# Nanobody variants against a putative transcriptional regulator from Actinomycetes

Target, a putative transcriptional regulator from Actinomycetes: MRNEVRRLRTEQGWTQVQFAEALGVSRQTVNALETGKYDPSLPLAFRISHLFSIPLETIFFPGEHDSPPTGGKR

Starting nanobody (numbered sequentially, not by an antibody scheme): QVQLQESGGGLVQPGGSLRLSCAASGFTFSENIMNWVRQAPEKGLEWVSAINGGYGYTYYKDSVKGRFTVSRDNAKNTLYLQMNSLKPEDAAQYYCAKGDGGREGGYAYRGQGTQVTVSS

The two are predicted to dock like this:
Amino acid sequence: MRNEVRRLRTEQGWTQVQFAEALGVSRQTVNALETGKYDPSLPLAFRISHLFSIPLETIFFPGEHDSPPTGGKR
Amino acid sequence: QVQLQESGGGLVQPGGSLRLSCAASGFTFSENIMNWVRQAPEKGLEWVSAINGGYGYTYYKDSVKGRFTVSRDNAKNTLYLQMNSLKPEDAAQYYCAKGDGGREGGYAYRGQGTQVTVSS
Repeated sequence: MRNEVRRLRTEQGWTQVQFAEALGVSRQTVNALETGKYDPSLPLAFRISHLFSIPLETIFFPGEHDSPPTGGKR
Repeated sequence: QVQLQESGGGLVQPGGSLRLSCAASGFTFSENIMNWVRQAPEKGLEWVSAINGGYGYTYYKDSVKGRFTVSRDNAKNTLYLQMNSLKPEDAAQYYCAKGDGGREGGYAYRGQGTQVTVSS
């Protein structure tokens, strides 16, 4: 599913390894998530939402994997 | 200018406790994710813990879960790390750090650190 995870992680200066440790997942899971090839579990999605203090639906776009994102995402 | 200053390190016996503090200035502390990282002689920088800028959700490296507690006081611009049940493997220079919007793994915004030594 399309998401903003890579942008949010790199803005904090975390490597994928450091981010994976914080979330309790493998680095491979982080990479798959950031490339849109992995759909996170609901608990994992909330851990990410809580970490960055922003709403879940501003990070993950499950309905948009069928359509390209527009330039209006925020 | 971003400034971070750690304190509270020292020498303790295994099983002992220390409380680290980090005084922060030069940025909006309450809006930033804050981190504790550490460096031992045989390792590079190791991420230890984080606390978010919102409700204060906390995140820990597996090896310190249940022993360490990160907290913040946004009114005092201060980050804390309560370290209990200290082990020899916890001995390191401890730094507080903020994200820099820059290179991964950099932690460019960190203090000079505070030394934690654990010896029997």

All structures and binding outcomes described here were predicted by computation, not measured.

(1) The first mutant carried G53A in CDR2, where the glycine only grazed target S53. It ranked better than the starting design and became the reference. The alanine also only grazed S53, and binder I33 lost its contact with target L51, so the contacts do not explain the gain. Alanine may have made the loop less flexible.

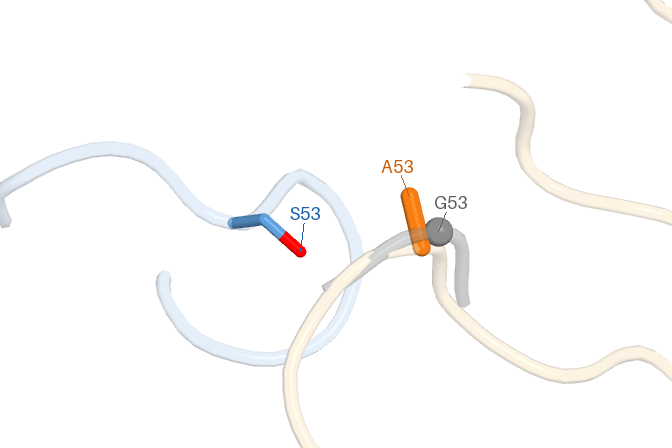
G53A beside target S53, with the old side chain in gray, the new one in orange and the target in blue. Each close-up shows one of several predicted models, with close polar atoms joined by dashes; the text follows the consensus of the predictions, so the two can differ.

(2) G105K changed a CDR3 glycine whose backbone was hydrogen-bonded to that of target G13. The predicted effect was negative. The lysine found no stable partner, and the backbone bond between binder G101 and target E11 was also lost. A side chain here probably disturbed the close approach of the two main chains.

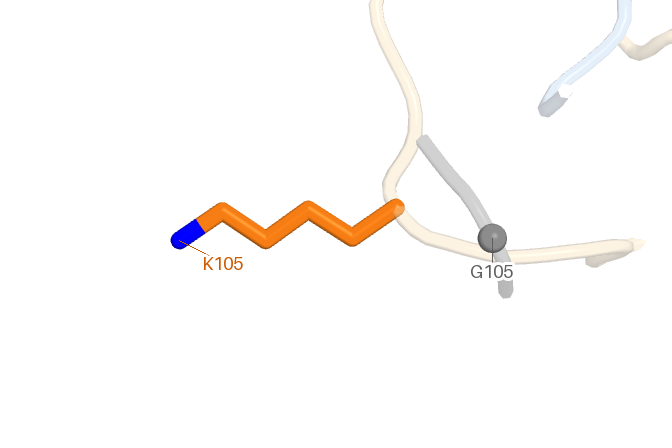
G105K, with the previous binder superimposed on the new pose.

(3) G54Y replaced a CDR2 glycine that hydrogen-bonded through its backbone to target S53. This mutant was predicted to bind more weakly than the reference. The tyrosine made only marginal contact with S53. Binder Y59 and G102 lost their bonds to the backbone of target R47 and T10, respectively, and target E21 exchanged its contact with binder W47 for one with the like-charged D62. The bulky ring may have shifted the whole binder.

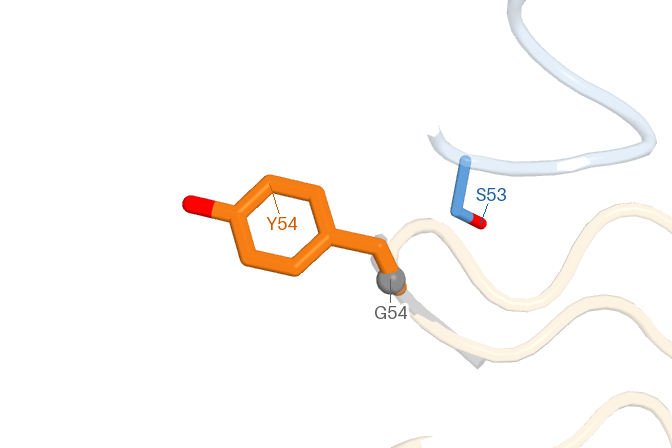
G54Y, shown with target S53.

(4) G54T placed threonine at the same site of backbone bonding to target S53. It ranked worse. The bond gave way to a glancing contact, with no changes elsewhere. Since even a modest side chain removed it, the bond may depend on a backbone geometry that glycine adopts most easily.

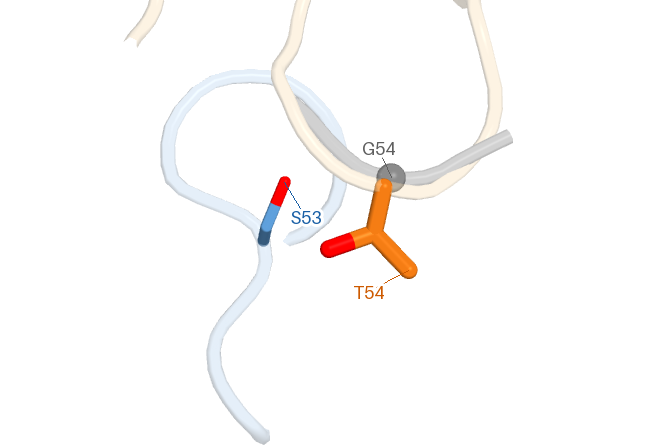
G54T, shown with target S53.

(5) N52F altered a CDR2 asparagine that lay against target L51 and hydrogen-bonded to target S53 and the H50 backbone. The change was predicted to destabilize the complex severely. No reliable binding pose emerged. Phenylalanine cannot form the amide's hydrogen bonds, which probably anchored CDR2 at the end of this target helix.

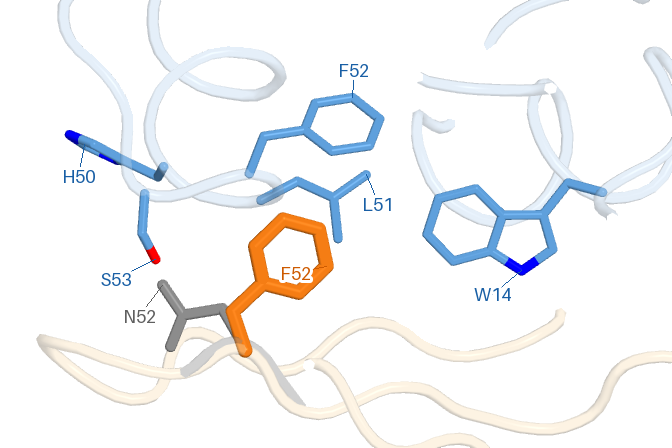
N52F superimposed on the earlier design's pose, with target W14, H50, L51, F52 and S53.

(6) Y107F removed the hydroxyl from a CDR3 tyrosine that both packed against target W14 and hydrogen-bonded to it. The mutant was predicted to bind more tightly, and the reference became G53A/Y107F. Phenylalanine kept the packing without the bond. The ring thus seemed to be the useful part, and the hydroxyl may have cost more to desolvate than its bond returned.

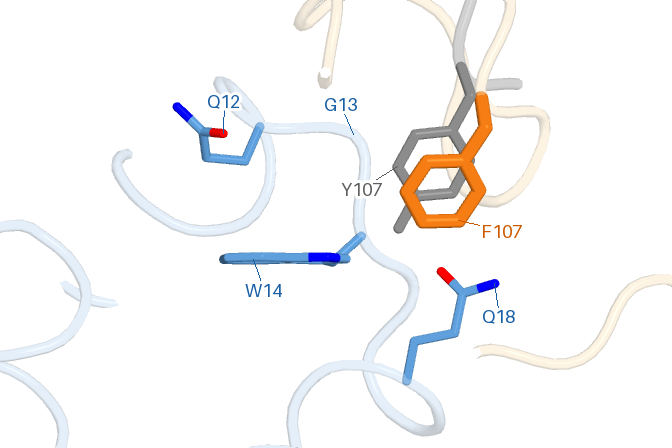
Y107F among target Q12, G13, W14 and Q18.

(7) G54H returned to the CDR2 glycine whose backbone bonded to target S53. Against the new reference, the predicted effect was negative. Histidine rested against S53 but, like tyrosine and threonine, lacked the backbone bond. The added packing apparently did not compensate.

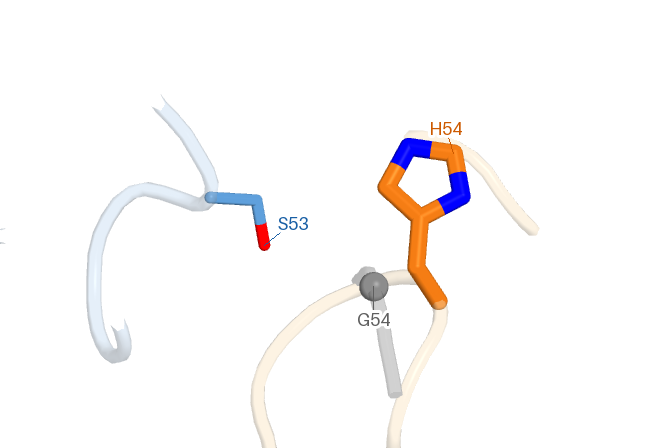
G54H, shown with target S53.

(8) N35W changed a CDR1 asparagine that hydrogen-bonded to target W14. It ranked far worse than the reference. The binder could not be placed with confidence, so new contacts could not be assigned. The large indole probably crowded a site suited to a small polar group.

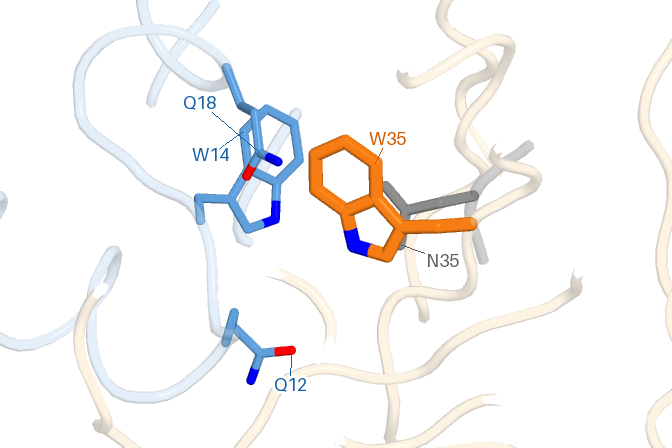
N35W with target Q12, W14 and Q18.

(9) N35M exchanged the same hydrogen-bonding partner of target W14 for methionine. Much weaker binding was predicted, again without a dependable pose. A flexible side chain thus served no better than a rigid one, suggesting that this position needed the compact size of asparagine, its hydrogen bond, or both.

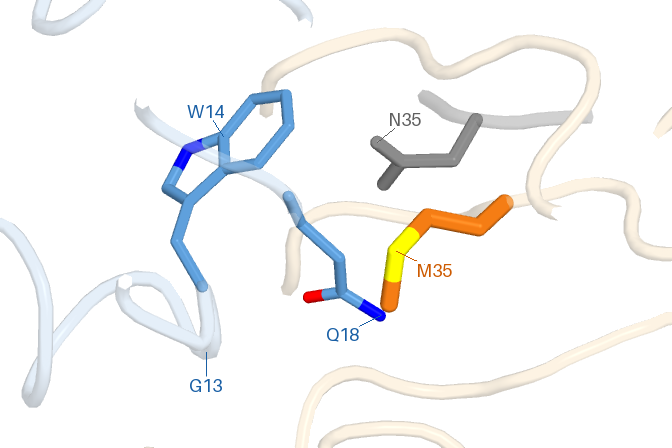
N35M with target G13, W14 and Q18.

(10) Y59H replaced a CDR2 tyrosine that packed against target A22 and L51 and hydrogen-bonded to the target backbone at R47 and L51. The predicted effect was strongly negative. The modelled complex was too uncertain to interpret. Although aromatic and polar, histidine is shorter and probably could not reach the backbone while covering the same nonpolar surface.

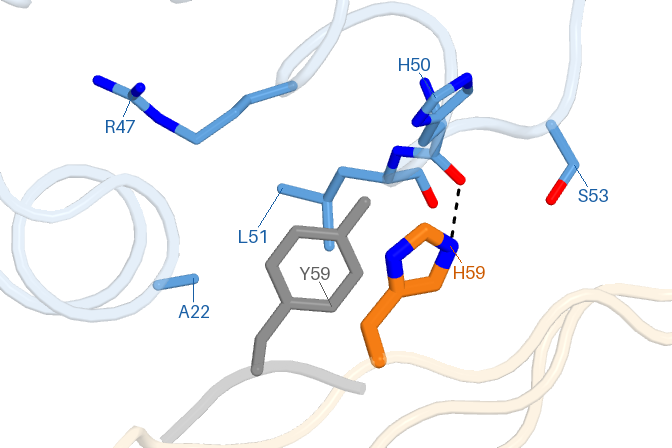
Y59H with target A22, R47, H50, L51 and S53.

(11) F107V substituted valine for the CDR3 ring lying against target W14. This mutant ranked far worse. Valine only brushed target G13, and binder G105 lost its backbone bond to that residue, although binder N35 gained packing against W14. Hydrophobicity alone seemed insufficient: an aromatic ring probably both reached W14 and held the neighboring loop in place.

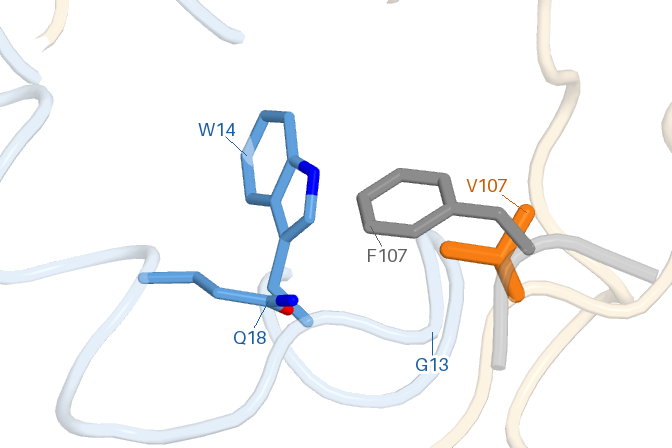
F107V with target G13, W14 and Q18.

(12) G105Y put tyrosine in place of the CDR3 glycine paired with the backbone of target G13. It was predicted to destabilize the complex. The ring made contact with target T15, but the backbone bond disappeared, as it had with lysine. Main-chain pairing appeared to be worth more here than a new side-chain contact.

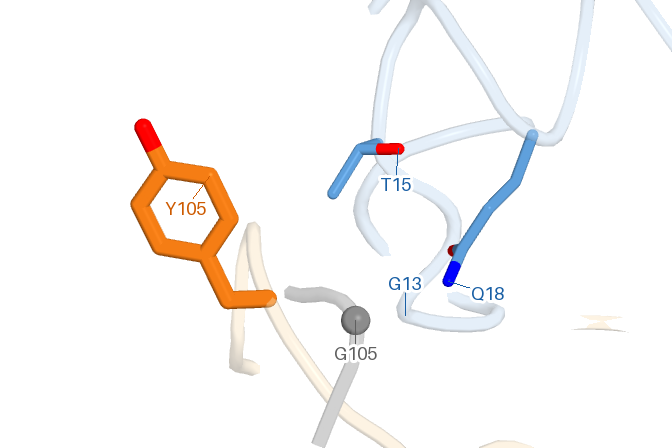
G105Y with target G13, T15 and Q18.

(13) D100G removed a CDR3 aspartate that made only slight contact with target E11 and Q12. The predicted effect was positive, and the change joined G53A/Y107F in the reference. The glycine formed a main-chain hydrogen bond with the backbone of E11. Its flexibility probably allowed a closer approach, and removing a negative charge near a glutamate may also have helped.

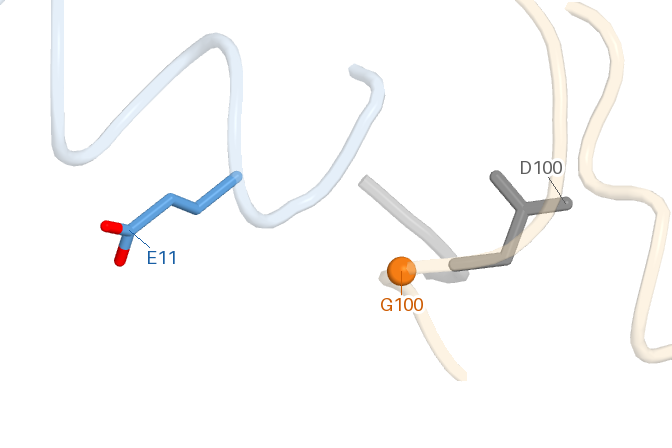
D100G beside target E11.

(14) N52I changed the CDR2 asparagine that, in this reference, packed against target H50 and L51 and bonded to target S53 and the H50 backbone. The mutant was predicted to bind far more weakly. It yielded no trustworthy pose. Isoleucine is much closer to asparagine in size than phenylalanine is, so lost hydrogen bonding was a likelier shared cause than bulk alone.

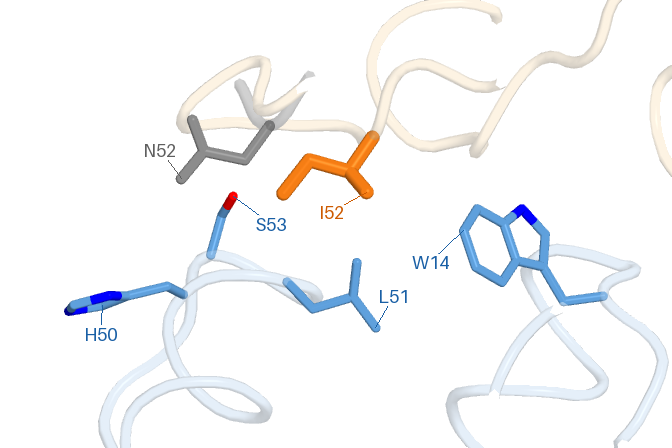
N52I with target W14, H50, L51 and S53.

(15) Y59I replaced the CDR2 tyrosine that contacted target A22, R47 and L51 and bonded to the backbone of the latter two. It ranked far below the reference. Isoleucine still touched A22 and L51, and binder Y57 gained contact with L51, but the tyrosine's hydrogen bonds were gone, as was the bond from binder G54 to target S53. Together with Y59H, this suggested a need for both the ring and the hydroxyl at its tip.

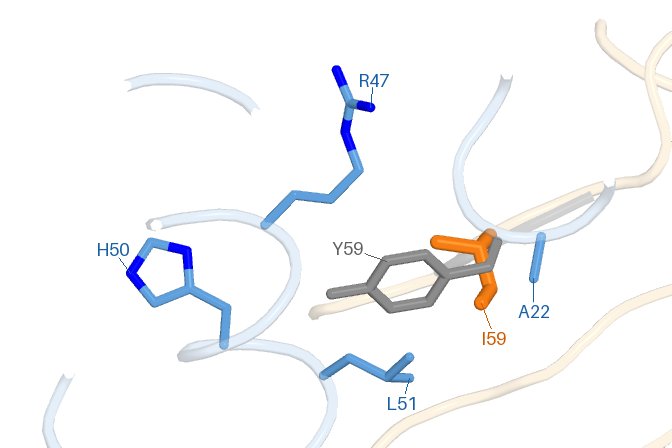
Y59I with target A22, R47, H50 and L51.

(16) I33F enlarged a CDR1 residue nestled among target Q12, W14, L51 and F52. The change was predicted to destabilize the complex greatly. No well-defined binding mode was obtained. Although this patch is largely hydrophobic, it probably lacked the room or shape to accept a rigid phenyl ring.

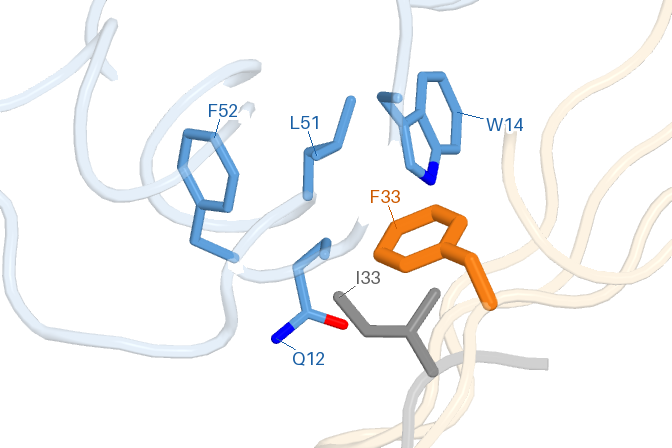
I33F with target Q12, W14, L51 and F52.

The best design overall was G53A/D100G/Y107F, which ranked far better than the start and had a confidently predicted interface.

Final sequence: QVQLQESGGGLVQPGGSLRLSCAASGFTFSENIMNWVRQAPEKGLEWVSAINAGYGYTYYKDSVKGRFTVSRDNAKNTLYLQMNSLKPEDAAQYYCAKGGGGREGGFAYRGQGTQVTVSS

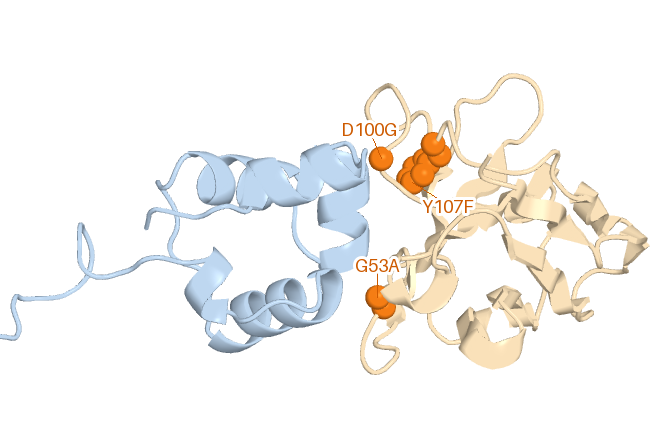
The final complex, with the target in pale blue, the binder in pale orange and the side chains that differ from the start as orange spheres.

The predictions favor a binder that fits closely around target W14 and the adjoining L51 and F52. On the binder, this means a branched aliphatic isoleucine at 33, a small hydrogen-bonding asparagine at 35 and an aromatic ring at 107, preferably phenylalanine. Along the target stretch from R47 to S53, they favor side chains that bond to the backbone, namely binder N52 and Y59. Salt bridges from binder K61 to target E21 and from binder E104 to target R9, along with packing by binder W47 and Y57, completed the modelled interface, although those positions were not varied.

The predictions also favor glycine where the binder's main chain forms the bond: at 54, 100 and 105, facing target S53, E11 and G13, respectively. Alanine was preferred to glycine at binder position 53, which made no such bond. Changes to avoid include added bulk at binder positions 33 and 35, nonpolar residues at 52, shorter side chains at 59, loss of the ring at 107, and side chains at 54 or 105 that gain packing at the expense of a backbone hydrogen bond.